Engineer: An arginine stands out at this site, its long, charged side chain sharing a strand with a valine. The target is the RNA-binding protein KhpA from Myxococcia, possibly a single domain of it, and the binder is a nanobody.

Target: MNELVKTIVASIVDAPTEVRTFVVESGSTIVIELTVARDDIGKVIGRQGSMARSLRTILSNAATKLQRRSVLQIIE

Starting nanobody: QVQLVESGGGLVRPGGSLRLSCAASGSIADLFMVGWYRQAPGKQRELVARILNDGSIHYADSVKGRFTISRDNAKNAVYLQMNSLKPEDTAVYYCNAIDDSYEGNSYWGQGTQVTVSS

In silico complex, binder last:
Amino acid sequence: MNELVKTIVASIVDAPTEVRTFVVESGSTIVIELTVARDDIGKVIGRQGSMARSLRTILSNAATKLQRRSVLQIIE
Amino acid sequence: QVQLVESGGGLVRPGGSLRLSCAASGSIADLFMVGWYRQAPGKQRELVARILNDGSIHYADSVKGRFTISRDNAKNAVYLQMNSLKPEDTAVYYCNAIDDSYEGNSYWGQGTQVTVSS
């Protein structure tokens, strides 16, 4: 799950080496904390949040296959 | 919808203590997680401590043994007791929550300044 997020985000940011993920789990829920370079935050959010929403949809569908719920938290 | 308001920040000498409070407008018993982050000038926001809905607690390595996170569901509040404060703890401290909805909405307070200096 977190490697999927890292791969996608690294492809869209200017500083891919600063992309970090940290996983927090409780019950069936997986929280992925995503950190990127400060100047890349806008790329990960996207216009009107469109990129963040797309990332969350991809992760949600992947987590459903594992019978889990995913939460993407973007650290600003 | 959750609104978070931090308080308790201030100026303290090295070795001192502070207790931060985070008042929530919604029930914190229904949240997936609550916690504290901090952001020093010119640095990215970083985790300090969090409490998950199963009661588990996680601390950043830099604060283990010095800081204690707690919550009081009846008072709808989250606390951070900070002991043995060091200059490197100087930052704006933010309260954070993630609700238990399918989308996992994240909420942040406006922050409270903690300054550790002679």

Numbering runs sequentially along each chain, with no antibody scheme. How do the two meet?

Analyst: Every structure and outcome here is inferred by computation rather than measured. That arginine, target Arg69, touches Asp100, Ser101 and Tyr102 of the binder's CDR3 loop. Binder Phe32, Leu52 and Ile98 rest on target strands bearing Val24, Val31 and Val71, while binder Tyr37, Asn96 and Ser106 hydrogen-bond to target Gln73.

Engineer: Each step builds on the best design so far, the parent. Does I98E weaken or strengthen binding?

Analyst: It greatly weakens predicted binding, so the parent stays. Binder Ile98 lies against target Val31 and Val71, and with glutamate no reliable pose emerges. Burying a charge against valines is probably costly.

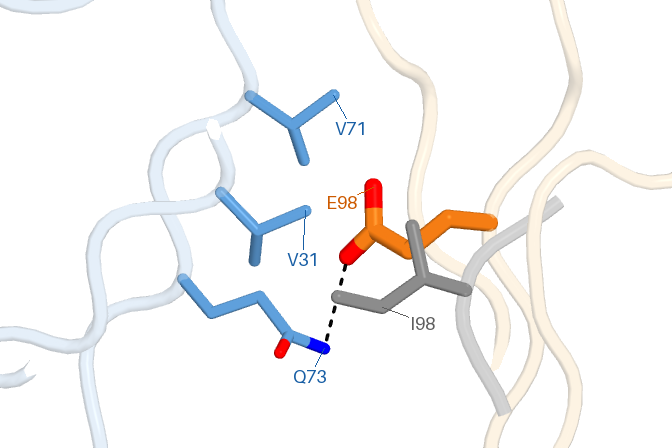
I98E near target Val31, Val71 and Gln73, with the old side chain gray, the new one orange and target residues blue. In every panel, a dashed line is a polar contact in that particular model; some don't hold up in repeat predictions, and the text doesn't count them.

Engineer: How do you rate Y102F/G104Y, both in CDR3?

Analyst: Beneficial, most likely, and it becomes the parent. Binder Tyr102 hydrogen-bonds to target Ser60 and leans on Arg69. In a shifted pose, Phe102 bonds to Ser60 through its backbone and lies against the target helix at Ser60 and Asn61. Binder Tyr104 covers target Arg69 and Val71, which glycine only grazes, and binder Phe32 moves onto the same pair. Filling that space plausibly helps, though this step cannot separate the mutations.

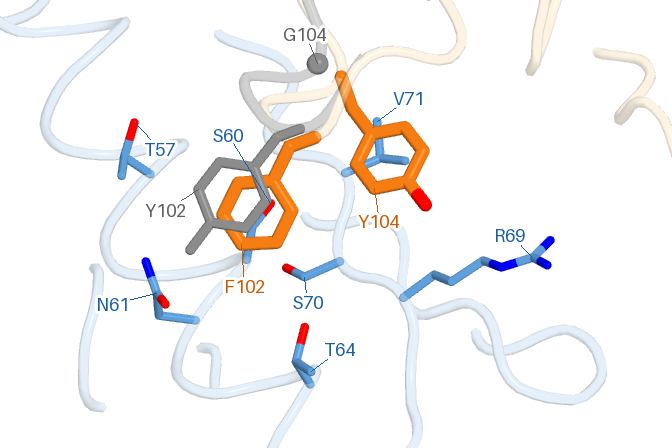
Y102F/G104Y near target Ser60, Asn61, Arg69 and Val71, with the old binder laid onto the new pose.

Engineer: Predict the consequence of R50L/E103Q for target engagement.

Analyst: Probably much stronger engagement, and both carry forward. In CDR2, Leu50 gives up arginine's salt bridge to target Glu33 and makes no lasting contact. In CDR3, Gln103 settles against target Arg56 and Thr57, which glutamate hardly reaches. The binder framework gains hydrogen bonds from Tyr37 to target Gln73 and between the backbones of Arg45 and target Glu76. Either mutation could be responsible, but the salt bridge appears dispensable.

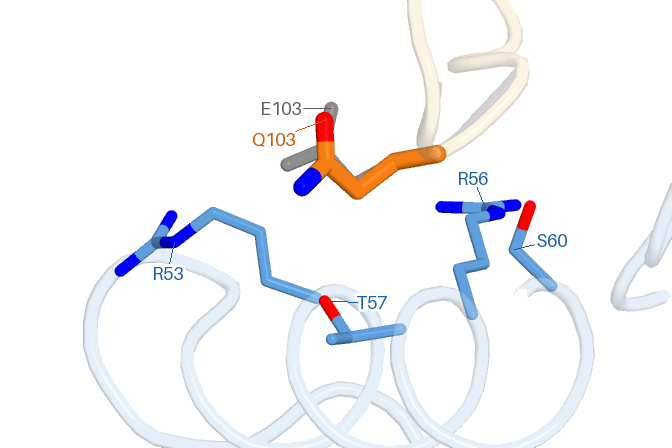
E103Q near target Arg53, Arg56, Thr57 and Ser60.

Engineer: Does Y104Q strengthen binding?

Analyst: No, predicted binding gets weaker, and Tyr104 stays. Glutamine reaches target Arg56 and hydrogen-bonds to the backbone of target Ser70 and Leu72, but abandons tyrosine's packing against Arg69 and Val71. Binder Phe102 also loses its hold on target Ser60. The new polar bonds apparently cannot replace the ring's broad contact.

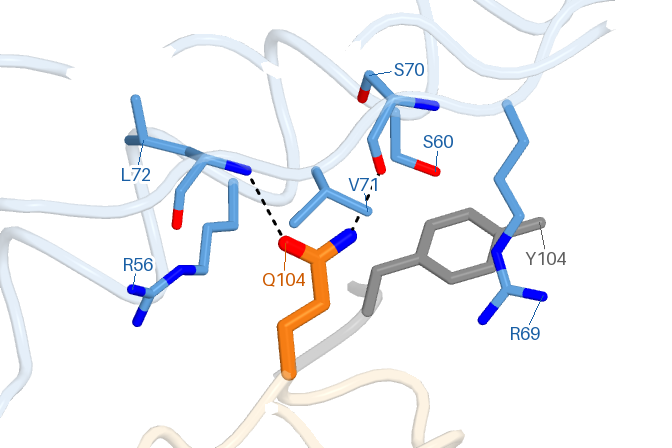
Y104Q among target Arg56, Arg69, Ser70, Val71 and Leu72.

Engineer: Does F102L/N105Y weaken or strengthen binding?

Analyst: It weakens binding sharply in the prediction and is dropped. Binder Leu102 keeps none of phenylalanine's contacts with target Ser60 and Asn61. Binder Asn105 only brushes target Arg56, and tyrosine there finds no stable partner. Losing the helix contact is a plausible cause, though neither mutation is isolated.

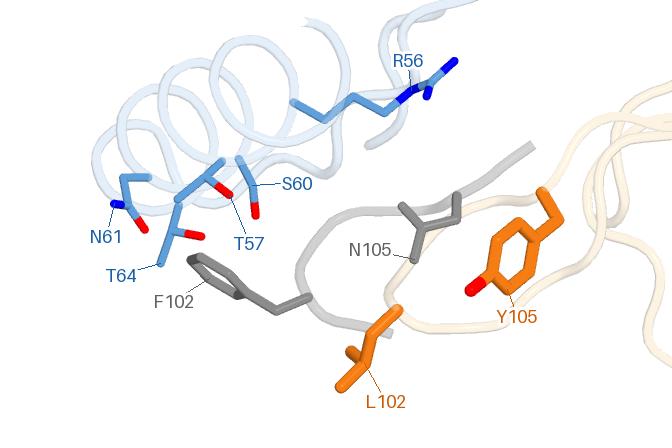
F102L/N105Y near target Arg56, Ser60 and Asn61.

Engineer: Rate S56R/Y104R as a change to binding.

Analyst: Very harmful, most likely, so the parent stands. Its CDR2 Ser56 hydrogen-bonds to target Ser26, and its Tyr104 covers target Arg69 and Val71. The variant cannot be placed with confidence, so repulsion between binder Arg104 and target Arg69 is only a guess.

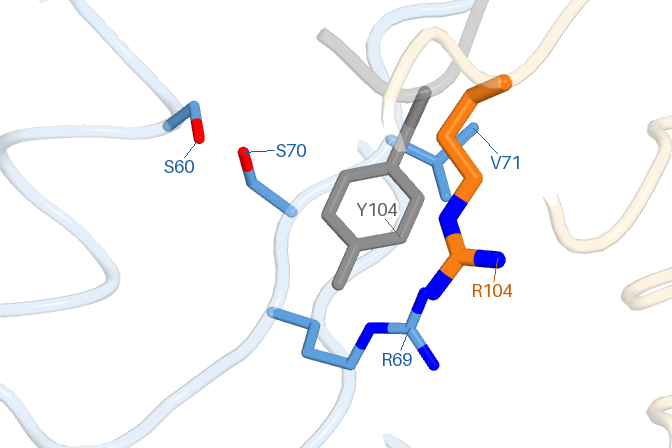
Y104R near target Ser60, Arg69 and Val71.

Engineer: What do you predict H58R/F102D does to engagement?

Analyst: Probably much weaker engagement, and neither is kept. In CDR2, Arg58 touches target Val24 just as histidine does. Binder Asp102 loses the contacts with target Ser60 and Asn61, and the pose shifts. A short, charged side chain seems a poor substitute for the ring, although Arg58 may contribute.

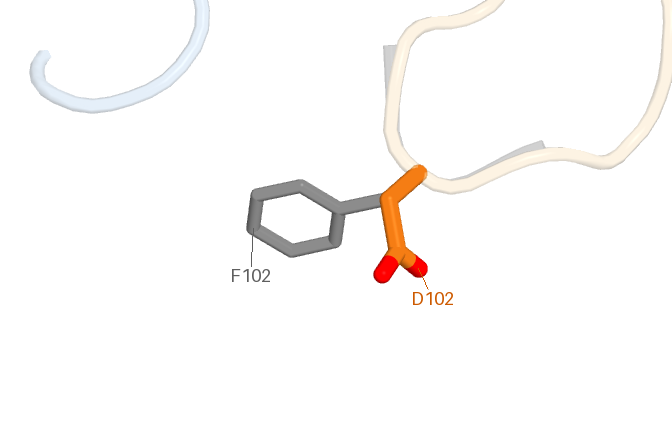
F102D with the old binder laid onto the new pose and no target residue close enough to draw.

Engineer: Does F32I/Y104W strengthen binding?

Analyst: No, modelled binding gets far weaker, and the parent remains. In CDR1, Ile32 keeps target Arg69 and Val71 but loses Thr29. Binder Trp104 retains tyrosine's partners and adds target Ser60 and Ser70, while binder Phe102 loses Ser60. The larger ring may crowd its neighbour, or the loss at Thr29 may matter.

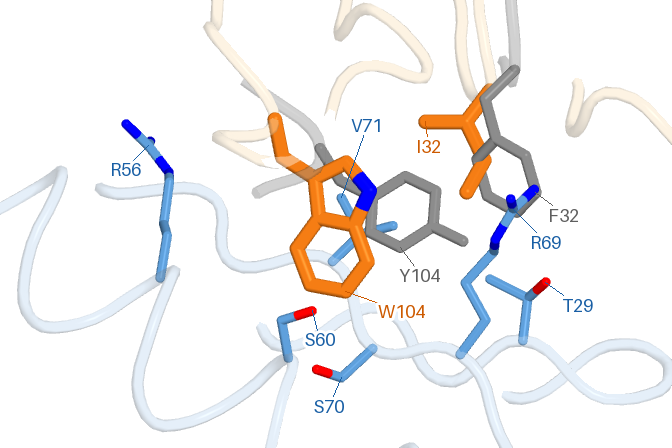
F32I/Y104W near target Thr29, Ser60, Arg69 and Val71.

Engineer: Is binding weaker or stronger with F102D/Y104G?

Analyst: Much weaker, by prediction, so both are discarded. Binder Asp102 leaves the target helix and only skims Arg69, and binder Gly104 scarcely meets target Arg69 and Val71. The pose shifts, returning binder Phe32 to its starting partners, target Ser26 and Val31. The two rings together seem to hold the parent's orientation.

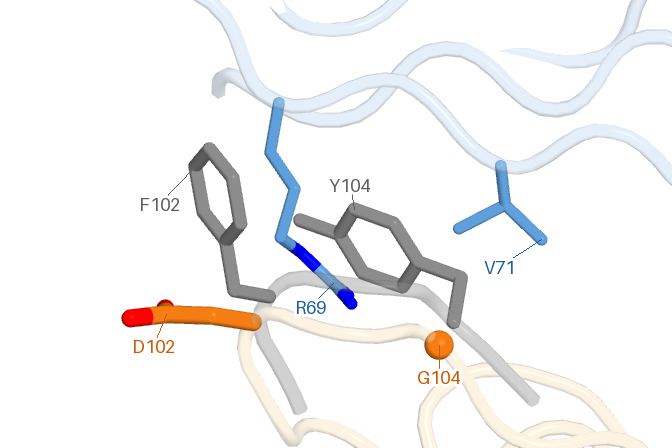
F102D/Y104G near target Arg69 and Val71, with the old binder laid onto the new pose.

Engineer: How would you rate L52Q, in CDR2?

Analyst: Beneficial, most likely, and this is the new parent. Binder Leu52 rests against target Ser26 and Thr29, whereas glutamine hydrogen-bonds to Thr29. An amide plausibly suits this hydroxyl-bearing patch better. Binder Leu47 also gains contact with target Val24, although hydrogen bonds from binder Tyr37 to target Glu33 and binder Ser56 to target Ser26 disappear.

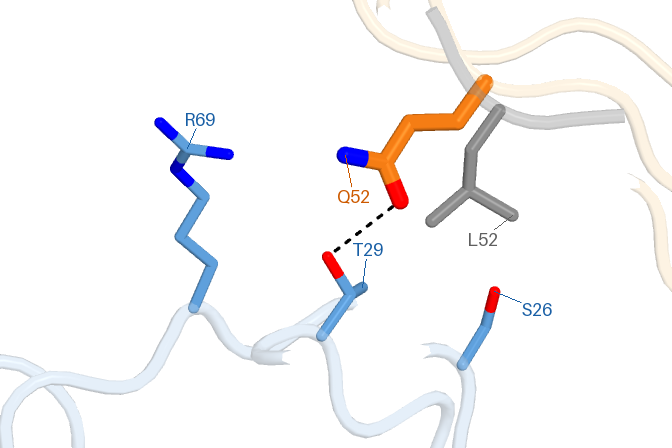
L52Q near target Ser26, Thr29 and Arg69.

Engineer: Predict the effect of Y104K/S106V on engagement.

Analyst: Probably far weaker engagement, leaving the parent unchanged. Binder Lys104 loses tyrosine's contacts with target Arg69 and Val71, and Val106 lacks the hydroxyl that serine offers target Gln73. Binder Phe102 also loses its bond to target Ser60. Lost packing, like charges and the missing hydrogen bonds could all contribute.

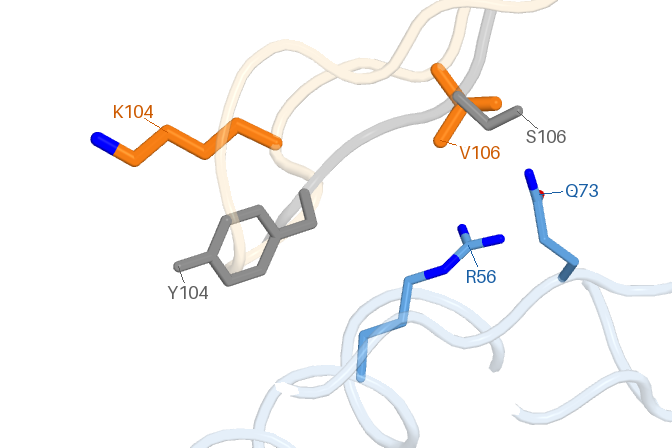
Y104K/S106V near target Arg56 and Gln73, with the old binder laid onto the new pose.

Engineer: Does F102N strengthen binding?

Analyst: No, binding is expected to weaken, and Phe102 stays. Asparagine preserves the backbone hydrogen bond to target Ser60 but not the packing against Ser60 and Asn61, and binder Gln103 slips off target Arg56. This single mutation suggests that the ring matters beyond the backbone bond.

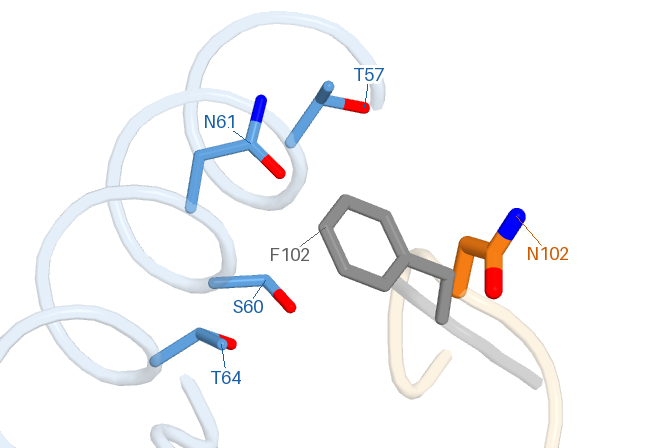
F102N near target Thr57, Ser60, Asn61 and Thr64.

Engineer: Does L50A/Y104F weaken or strengthen binding?

Analyst: It weakens computed binding greatly and is not kept. Binder Leu50 only grazes target Val31, and alanine has no lasting contact. Binder Phe104 still covers target Arg69 and Val71, and binder Gln44 even gains target Thr35. The contacts do not explain this result.

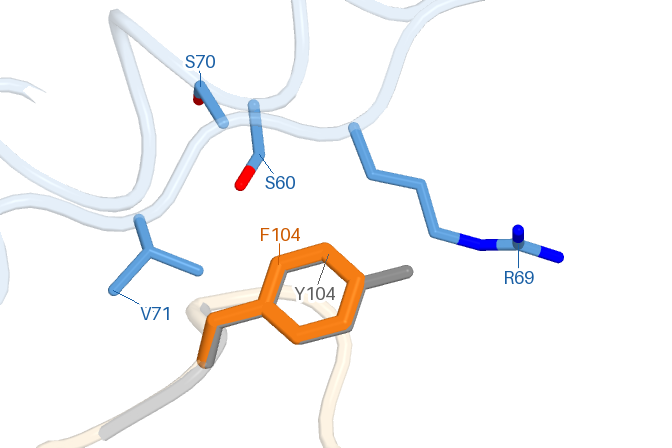
Y104F near target Ser60, Arg69, Ser70 and Val71.

Engineer: Rate F32R/N96H for binding.

Analyst: Very harmful, most likely, so the parent holds. Its Phe32 sits against target Thr29, Arg69 and Val71, and its CDR3 Asn96 hydrogen-bonds to target Gln73. The variant has no trustworthy pose. A positive charge beside Arg69 or a bulkier partner for Gln73 might be responsible.

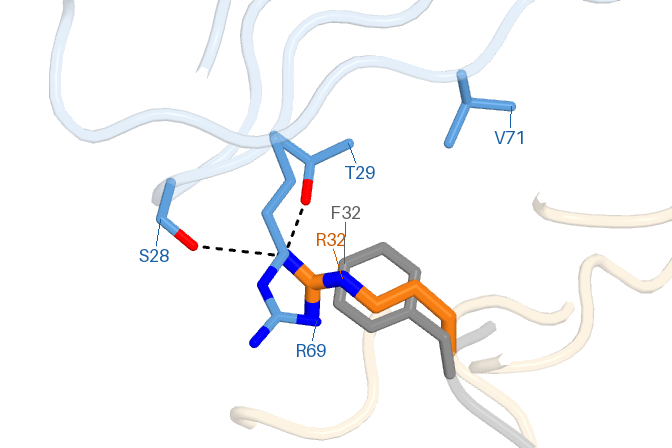
F32R near target Thr29, Arg69 and Val71.

Engineer: What consequence do you predict for F102L/Y104F?

Analyst: Probably much weaker engagement, and neither carries forward. Binder Leu102 keeps the backbone bond to target Ser60 but loses the packing against the helix. Binder Phe104 retains target Arg69 and Val71. Both steps containing Y104F fare badly, hinting that the hydroxyl matters, but neither isolates it.

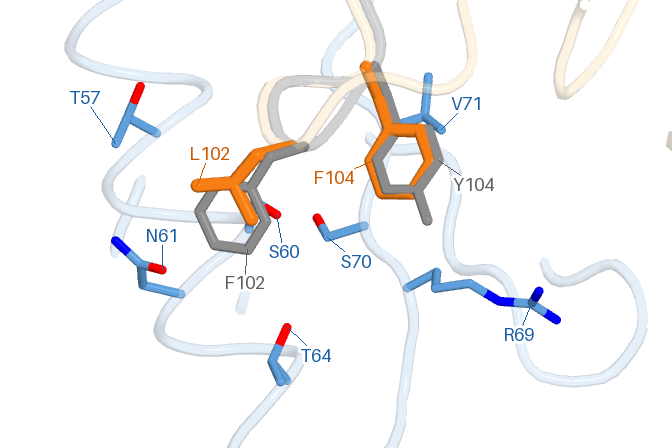
F102L/Y104F near target Ser60, Asn61, Arg69 and Val71.

Engineer: Does I98V/F102Y strengthen binding?

Analyst: No, predicted binding stays about the same, and the parent is retained. Binder Val98 touches target Val71 as isoleucine does. Binder Tyr102 keeps phenylalanine's contacts and adds a hydrogen bond to target Asn61. Preserving a branched hydrophobic residue and an aromatic ring appears sufficient for this pair.

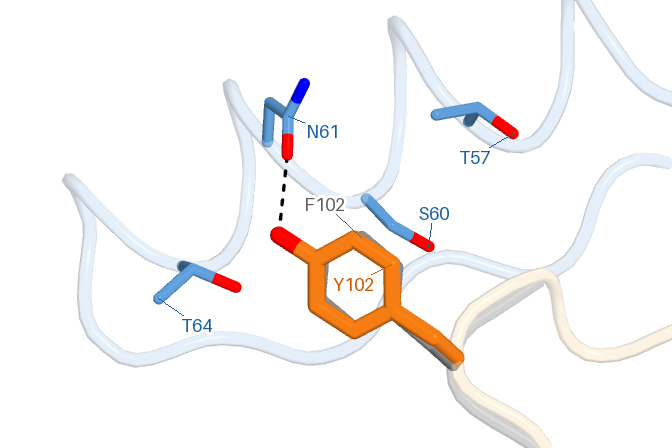
F102Y near target Thr57, Ser60, Asn61 and Thr64.

Engineer: Which design is best overall?

Analyst: The one carrying R50L/L52Q/Y102F/E103Q/G104Y. It is predicted to bind far better than the start, with a confidently modelled interface.

Final nanobody: QVQLVESGGGLVRPGGSLRLSCAASGSIADLFMVGWYRQAPGKQRELVALIQNDGSIHYADSVKGRFTISRDNAKNAVYLQMNSLKPEDTAVYYCNAIDDSFQYNSYWGQGTQVTVSS

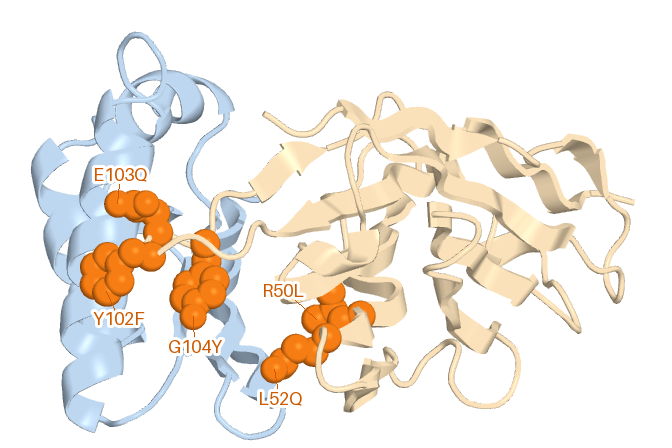
The final complex, with the target pale blue, the binder pale orange and side chains that differ from the start as orange spheres.

Engineer: What does this target want from a binder?

Analyst: The predictions favor two aromatic residues in CDR3: phenylalanine or tyrosine at 102 against target Ser60 and Asn61, and tyrosine at 104 over target Arg69 and Val71. Binder Phe32 and a branched hydrophobic residue at 98 complete the cover of Val71.

Around them, the favored design uses neutral polar side chains: binder Gln52 for target Thr29, binder Gln103 for target Arg56 and Thr57, and binder Tyr37, Asn96 and Ser106 for target Gln73. Gln103 shares its evidence with binder Leu50, so they are best kept together.

The predictions argue against glutamate at binder position 98 and against giving up either CDR3 ring. Less certainly, because the evidence comes from paired mutations, they disfavor charges at 32, 102 and 104, and phenylalanine or tryptophan at 104. Extra hydrogen bonds alone do not ensure better predicted binding, especially when they cost aromatic packing.